A tryptophan stands out on our target, a response regulator from Calditrichota. It shares a helix with a phenylalanine and a methionine, forming a hydrophobic patch bordered by loops and charged side chains.

Here is the target: MAKILIVEDEGAQRMLYEAEIADMGHQVILAKDGVEAVDLVRKQKPELVILDLMMPRMHGLEALKKVLGMNPNMPVIIHTAYSHYKDDFMSWAAEEYIVKSSDLGELKNAIKRVLAGRAKSAGGRGRR

And here is the helical minibinder we start from: HMSPAERRRDEAERARVRNMVRQLFYLYSQGEGLEELKAEALRFRAAVADNPEVYRMVTQLLAQIDKAIVEVRRRKREQGQ

Predicted starting complex, target first:
Amino acid sequence: MAKILIVEDEGAQRMLYEAEIADMGHQVILAKDGVEAVDLVRKQKPELVILDLMMPRMHGLEALKKVLGMNPNMPVIIHTAYSHYKDDFMSWAAEEYIVKSSDLGELKNAIKRVLAGRAKSAGGRGRR
Amino acid sequence: HMSPAERRRDEAERARVRNMVRQLFYLYSQGEGLEELKAEALRFRAAVADNPEVYRMVTQLLAQIDKAIVEVRRRKREQGQ
């Protein structure tokens, strides 16, 4: 069980992801934009952030920068409709970059991988 | 086509870049430590000269660190004189 923040401006998608990730056994926190996301990271200290880049005016990449400016060890999965930002310098900071599809299997597998990696680090094997 | 050993090394090198980009965002927000990050990135680029894609990524990272250093220095001059 982990506390996961989902940042998504589209209401129906936000509710879908909440339901699917809660069904995996995780506590879900929702943000509708980057400003709310930064506030919730500070207040709620999630263990993973899932971030859509394609909010109006590229707010997702700015949110990524601000989140990592507060905590450079915060795991972030980018989950977005567009693949062309994979080569953007700022996106390199994310643990994984998942292009949205009708099948949430890839996102769920990425969540499992990222959380499993954190468990190994907490067990004394560092990223060192 | 890479061998398993080459793949593991490439993945580790890319993870190192990811961590340095994260440190850039953090150190920029703190306003300190960017010169040390630059020195680390320069040493790493020399160490990955045999991986052209990672070398290119670190070259881009270094350009971003330089921009951040200039901006932090400008902020400090405006604040503290």

Every structure and outcome we discuss is a prediction, with no binding measurements behind it.

At the outset, the binder's first helix runs across the target from Trp92 to Lys65 and Gly69, while its third helix meets the target's Phe89 and Trp92. Each variant is made from the current lead and compared with it.

## Variant 1: position 57

We begin on the binder's third helix, with isoleucine in place of Met57, which rests against the target's Trp92.

The variant ranks better and becomes the current lead. Ile57 touches both Trp92 and Phe89, and the binder's Arg14, Arg18 and Glu53 also reach Trp92, although its Val21 and Phe25 give up some packing. The branched side chain may fit more snugly beside the target's rings.

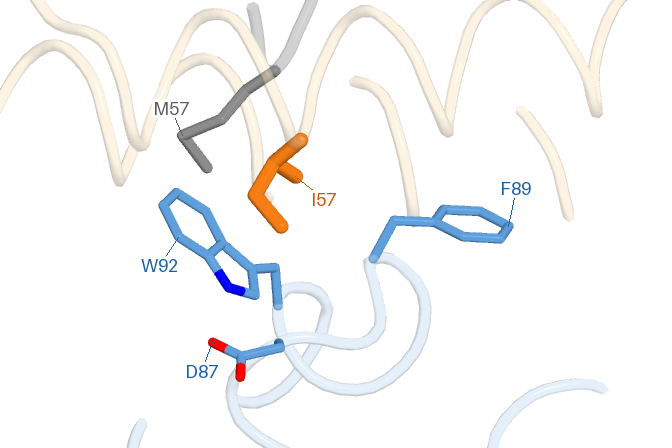
Isoleucine in place of Met57 near target Asp87, Phe89 and Trp92, with the old side chain gray, the new one orange and target residues blue. Dashes in these pictures mark polar contacts in a single prediction; the text goes by what most predictions agree on, which may be fewer bonds.

## Variant 2: position 22

Next comes asparagine in place of Arg22, on the first helix. The arginine touches the target's Leu68 and Ala93, hydrogen-bonds to the backbone of Pro72, Met74 and Ala93, and forms a salt bridge with Glu95.

This underperforms badly in silico and is dropped. No reliable binding arrangement emerges, so we cannot read new contacts. Presumably a short, neutral amide lacks the reach and charge this spot needs.

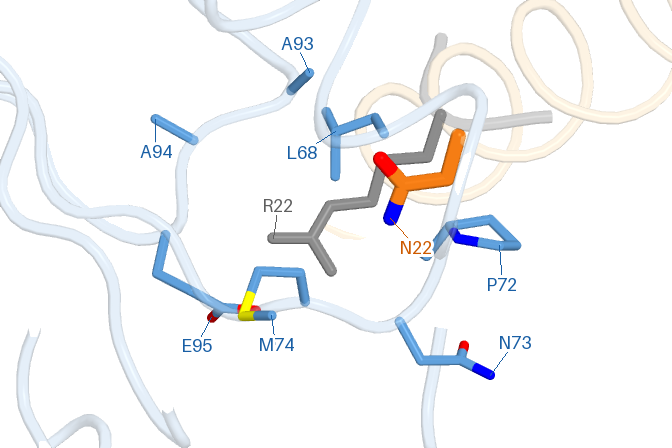
Asparagine in place of Arg22, overlaid on the earlier design's pose near target Pro72, Met74, Ala93 and Glu95.

## Variant 3: position 28

Farther along that helix, we have glutamate in place of Tyr28, whose ring lies against the target's Lys65.

The modelled interface improves, and Glu28 is carried forward. It forms a salt bridge with Lys65, while the binder's Ser29 loses its packing against target Gly69. An opposite charge seems to suit this lysine better than a ring does.

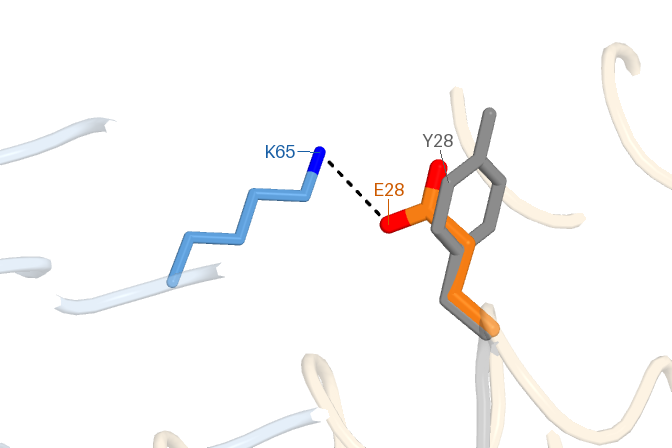
Glutamate in place of Tyr28, beside target Lys65.

## Variant 4: positions 25, 57 and 60

Now consider glutamate in place of Phe25, phenylalanine in place of Ile57, and isoleucine in place of Gln60. Phe25 sits against the target's Lys65, Leu68 and Met90, and Ile57 against its Asp87, Phe89 and Trp92. Gln60 hydrogen-bonds to the target backbone at Asp87 and Phe89.

The combination ranks far worse and is discarded, with no trustworthy model of the complex. A charge among hydrophobic groups, crowding by a ring, or lost hydrogen bonding could each be responsible.

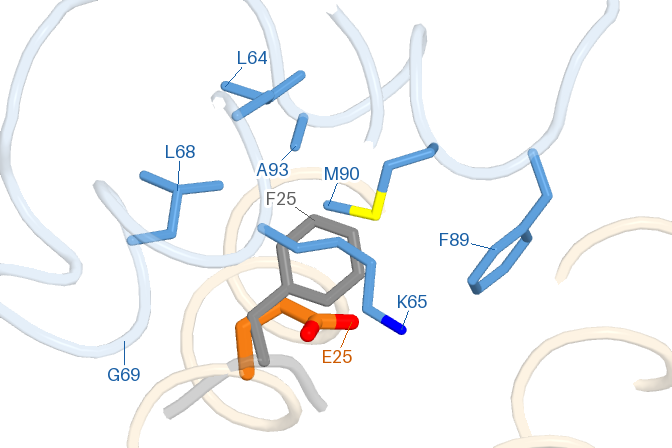
Glutamate in place of Phe25, among target residues including Lys65, Leu68 and Met90.

## Variant 5: position 14

Early in the first helix, we put methionine in place of Arg14, which lies against the target's Trp92.

Predicted affinity decreases sharply, so arginine stays. Met14 finds no lasting contact, and the binder's Val17, Arg18 and Glu53 also lose Trp92. Arginine's flat, positive tip can interact well with an aromatic ring, and it may help organize this cluster.

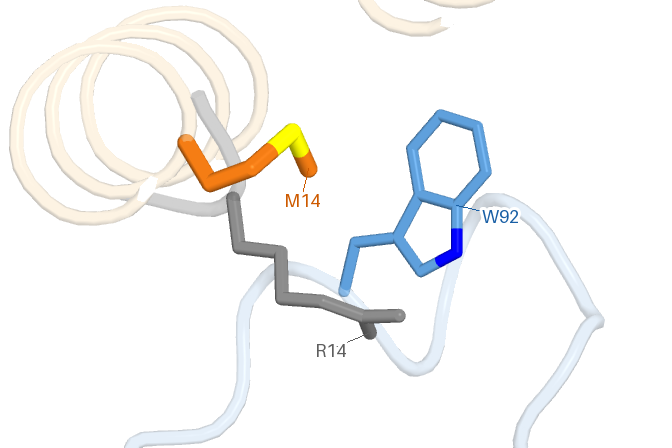
Methionine in place of Arg14, with target Trp92.

## Variant 6: position 61

What about glutamine in place of Leu61, a third-helix residue touching the target's Phe89?

The ranking hardly moves, and the current lead stands. Glutamine touches Phe89 too, which suggests that this contact tolerates a polar side chain of similar size.

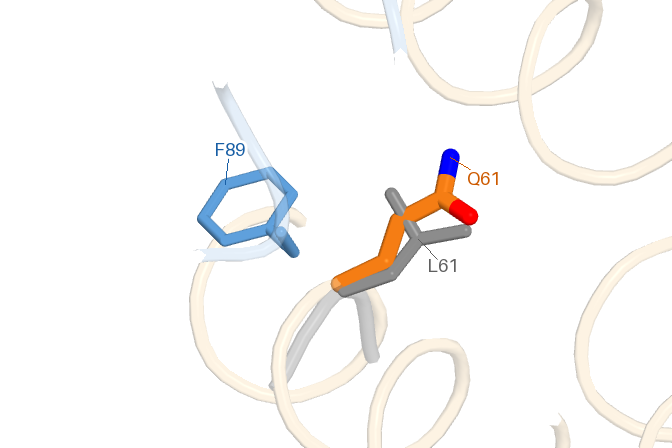
Glutamine in place of Leu61, next to target Phe89.

## Variant 7: position 14

Here we have tyrosine in place of Arg14, again changing a partner of the target's Trp92.

The substitution is computed to be strongly unfavorable and is not kept. Tyr14 does touch Trp92, but the binder's Glu53 and Val54 lose that contact, and its Ile57 loses target Phe89. Simply touching the tryptophan appears insufficient; methionine and tyrosine both lack arginine's charge.

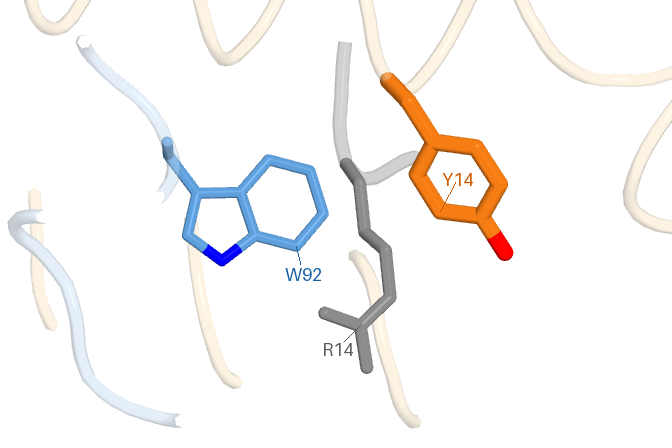
Tyrosine in place of Arg14, beside target Trp92.

## Variant 8: positions 14, 18 and 26

This variant has phenylalanine in place of Arg14, glutamine in place of Arg18, and phenylalanine in place of Tyr26. Both arginines touch the target's Trp92, and Arg18 also meets its Ala93 and pairs with its Glu95. Tyr26 rests on target Pro72.

The modelled interface deteriorates greatly, and we keep none of these. The new rings retain the old partners, but Gln18 trades its packing and salt bridge for a hydrogen bond to the target backbone at Ala94. The binder's Arg22 also loses its bonds to target Pro72 and Met74. Removing positive charge is a plausible cause, though we cannot apportion the blame.

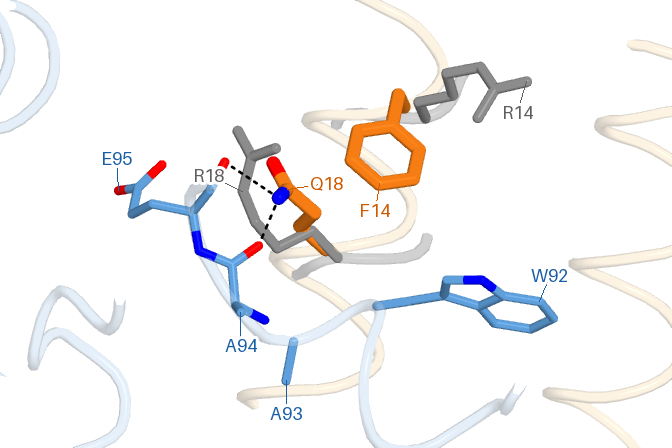
Glutamine in place of Arg18 and phenylalanine in place of Arg14, with target Trp92, Ala93, Ala94 and Glu95.

## Variant 9: positions 24, 29 and 64

Take alanine in place of Leu24, glutamate in place of Ser29, and glycine in place of Gln64. The binder's Leu24 and Gln64 both touch target Phe89, while Ser29 hydrogen-bonds to the backbone of target Gly69.

Together they outperform the current lead in silico, and all three are carried forward. Ala24 makes no consistent contact, Gly64 only grazes Phe89, and Glu29 lies against Gly69 without the hydrogen bond. These contacts do not explain the gain.

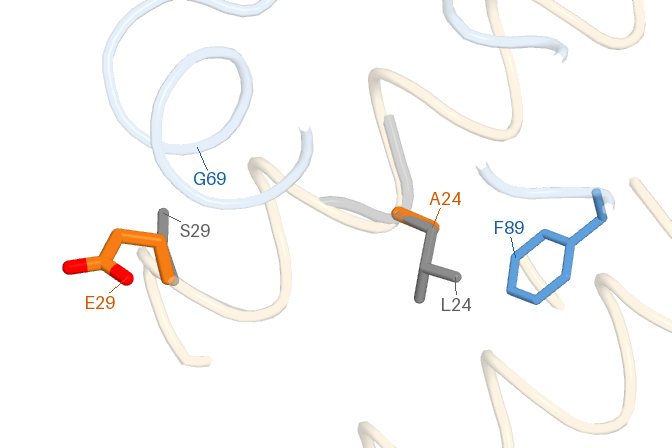
Glutamate in place of Ser29 and alanine in place of Leu24, with target Gly69 and Phe89.

## Variant 10: position 26

We turn to isoleucine in place of Tyr26, the first-helix ring against the target's Pro72.

It ranks worse, and tyrosine remains. Ile26 touches target Gly69 instead of Pro72, and the binder's Glu29 loses Gly69. Aromatic rings stack well on proline, so losing that pairing is the likely cost.

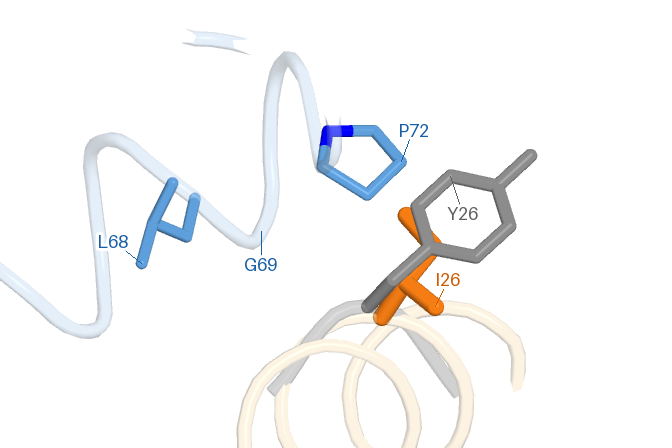
Isoleucine in place of Tyr26, near target Leu68, Gly69 and Pro72.

## Variant 11: positions 25, 26 and 56

Next we have asparagine in place of Phe25, phenylalanine in place of Tyr26, and methionine in place of Arg56. Phe25 covers the target's Lys65, Leu68 and Met90, and Tyr26 its Pro72. Arg56, on the third helix, holds target Asp87 through a salt bridge and a backbone hydrogen bond.

A large decrease in predicted affinity rules this set out. Phe26 keeps Pro72, but Asn25 leaves Leu68 and Met90 and bonds to the backbone of Lys65, while Met56 scarcely reaches Asp87. The salt bridges from binder Arg22 and Glu28 also vanish. Lost hydrophobic packing and lost charge pairing may both contribute.

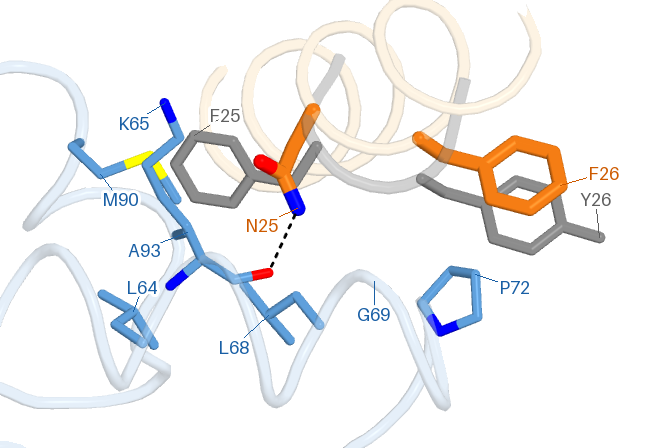
Asparagine in place of Phe25 and phenylalanine in place of Tyr26, near target Lys65, Leu68, Pro72 and Met90.

## Variant 12: positions 25, 56 and 61

Suppose we use leucine in place of Phe25, asparagine in place of Arg56, and phenylalanine in place of Leu61. On the target, the old residues meet the patch around Leu68, Asp87 and Phe89, respectively.

This ranks far worse, leaving the current lead unchanged. Leu25 and Phe61 keep their predecessors' partners, whereas Asn56 loses Asp87. That points toward the missing salt bridge, although altered shape at the other positions could matter too.

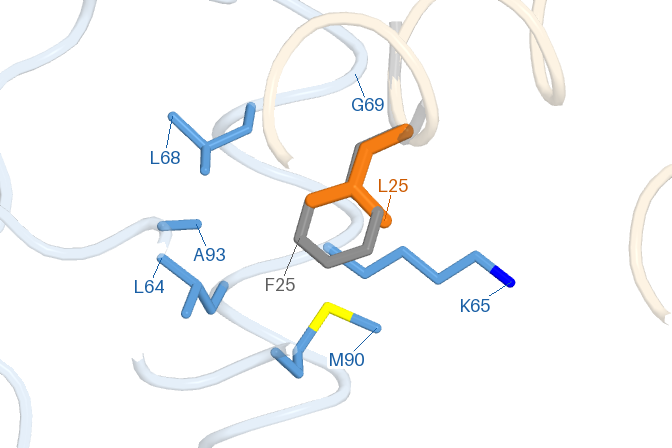
Leucine in place of Phe25, with target residues including Lys65, Leu68 and Met90.

## Variant 13: position 26

Now we put tryptophan in place of Tyr26, over the target's Pro72.

In silico it performs about equally, so we keep tyrosine. Trp26 retains Pro72 and adds the target's Gly69 and Met70. Covering the proline appears to be what counts, with little return from the extra surface.

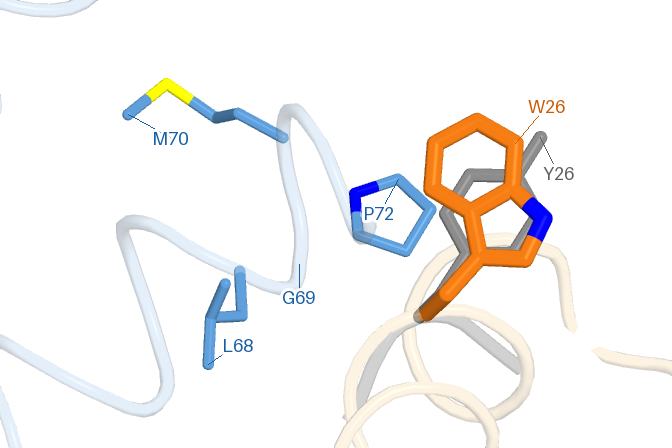
Tryptophan in place of Tyr26, near target Leu68, Gly69, Met70 and Pro72.

## Variant 14: positions 25, 29 and 60

Here the substitutions are tryptophan in place of Phe25, histidine in place of Glu29, and asparagine in place of Gln60. Phe25 touches the target's Lys65, Leu68 and Met90, Glu29 touches its Gly69, and Gln60 bonds to its backbone at Asp87 and Phe89.

The set is computed to be highly unfavorable and is left behind. Trp25 additionally reaches target Leu64 and Ala93, and His29 shifts to Lys65. Asn60 touches Phe89 but loses the backbone bonds, and the binder's Arg22 loses its salt bridge to target Glu95. Perhaps the larger ring displaces the binder, or the shorter amide cannot reach.

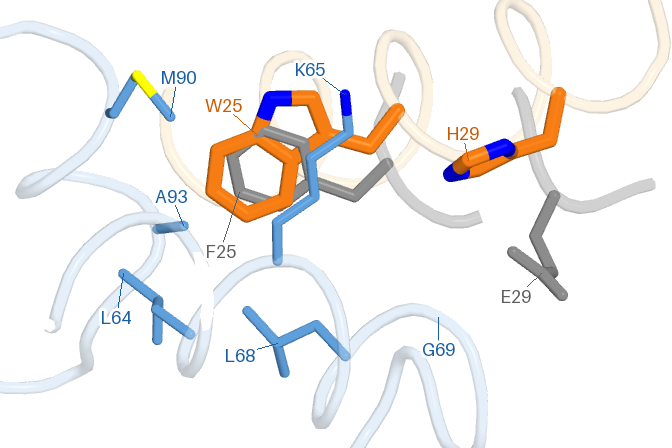
Tryptophan in place of Phe25 and histidine in place of Glu29, near target Leu64, Lys65, Leu68, Gly69 and Met90.

## Variant 15: position 57

Methionine in place of Ile57 restores the starting residue, where isoleucine now meets the target's Asp87, Phe89 and Trp92.

The modelled interface deteriorates markedly, so isoleucine stays. Methionine keeps only Trp92, and the binder's Arg14 and Glu53 lose that ring, even as its Val21 and Gln60 gain it. This largely mirrors the first variant and supports the idea that isoleucine's shape sets the surrounding packing.

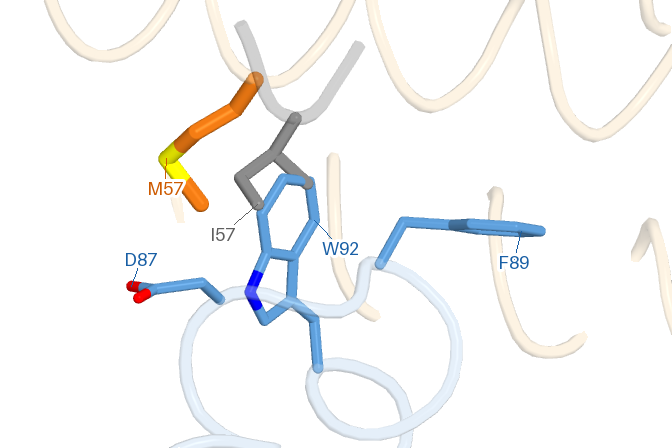
Methionine in place of Ile57, with target Asp87, Phe89 and Trp92.

## Variant 16: positions 19, 22 and 47

Consider glutamate in place of Asn19, lysine in place of Arg22, and glutamate in place of Ala47. Of these, only Arg22 consistently engages the target, notably through Glu95 and the backbone of Pro72, Met74 and Ala93.

Predicted affinity is essentially unchanged, and the current lead holds. Neither glutamate settles on the target. Lys22 hydrogen-bonds to the backbone of Pro72 and touches Pro72 and Ala93, without the salt bridge. Given the asparagine result, a long, positive side chain may matter more than arginine's exact network, although the accompanying substitutions blur the comparison.

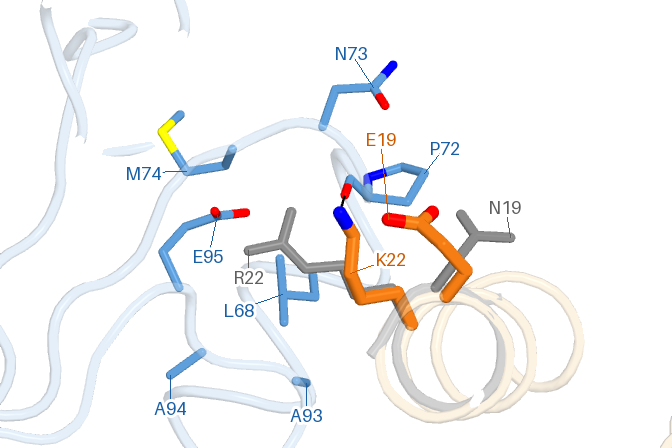
Lysine in place of Arg22 and glutamate in place of Asn19, with target Pro72, Met74, Ala93 and Glu95.

## Variant 17: position 41

On the second helix, we have valine in place of Ala41, which has no stable contact with the target.

It ranks about level and is not adopted. Valine likewise stays clear of the target, which probably explains the tolerance, though the binder's Arg56 loses its backbone bond to target Asp87.

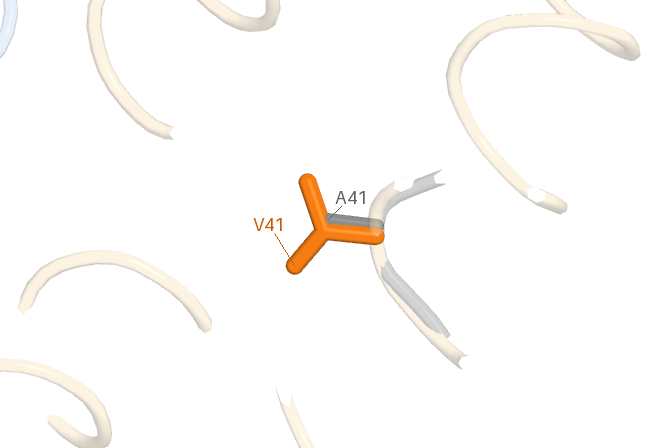
Valine in place of Ala41, with no target residue near enough to show.

## Variant 18: position 23

Back on the first helix, we put arginine in place of Gln23, which just brushes the target's Pro72.

The substitution is computed to be roughly neutral, and glutamine stays. Arg23 finds no regular partner, suggesting that this position lies outside the working interface.

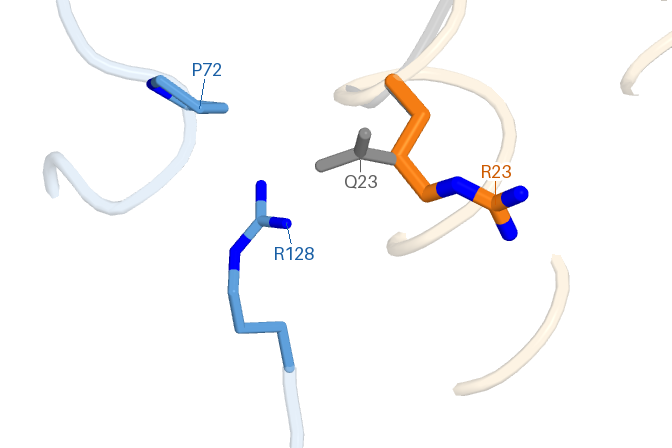
Arginine in place of Gln23, with target Pro72 and Arg128.

## What this target wants

The best design overall is variant 9, which ranks far better than the start and has a confidently predicted interface. It carries the new residues Ala24, Glu28, Glu29, Ile57 and Gly64.

Its sequence is: HMSPAERRRDEAERARVRNMVRQAFYLEEQGEGLEELKAEALRFRAAVADNPEVYRIVTQLLAGIDKAIVEVRRRKREQGQ

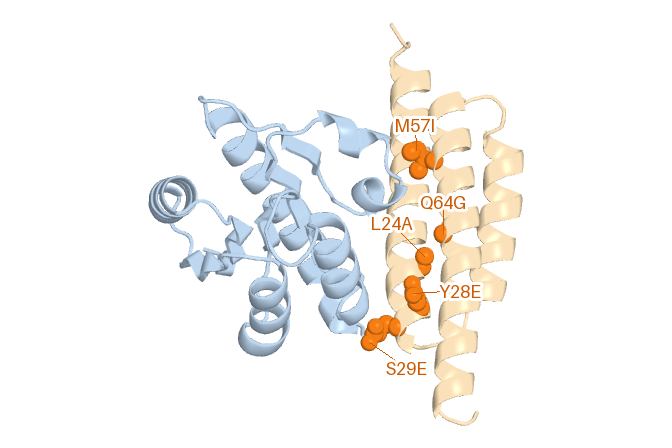
The whole final complex, with the target pale blue, the binder pale orange and side chains that differ from the start as orange spheres.

Around the target's Trp92 and Phe89, the predictions favor a binder with isoleucine rather than methionine at 57, and arginine rather than methionine or an aromatic ring at 14. They also favor a long, positive side chain at 22 to reach the target's loop backbone, an aromatic ring at 26 over its Pro72, and glutamate at 28 opposite its Lys65.

With less certainty, because these positions changed only in combinations, they favor keeping the binder's Phe25 against target Leu68 and Met90, its Arg18 and Arg56 opposite target Glu95 and Asp87, and its Gln60 within reach of the target backbone. Binder positions 23, 41 and 61 tolerate the substitutions tried singly, and 24 and 64 can be small, at least alongside Glu29.

The predictions discourage stripping positive charge from the binder's interface, shortening the side chains that bond to the target backbone, and putting a polar residue at 25. Nor do they reward a larger ring merely for touching more of the target.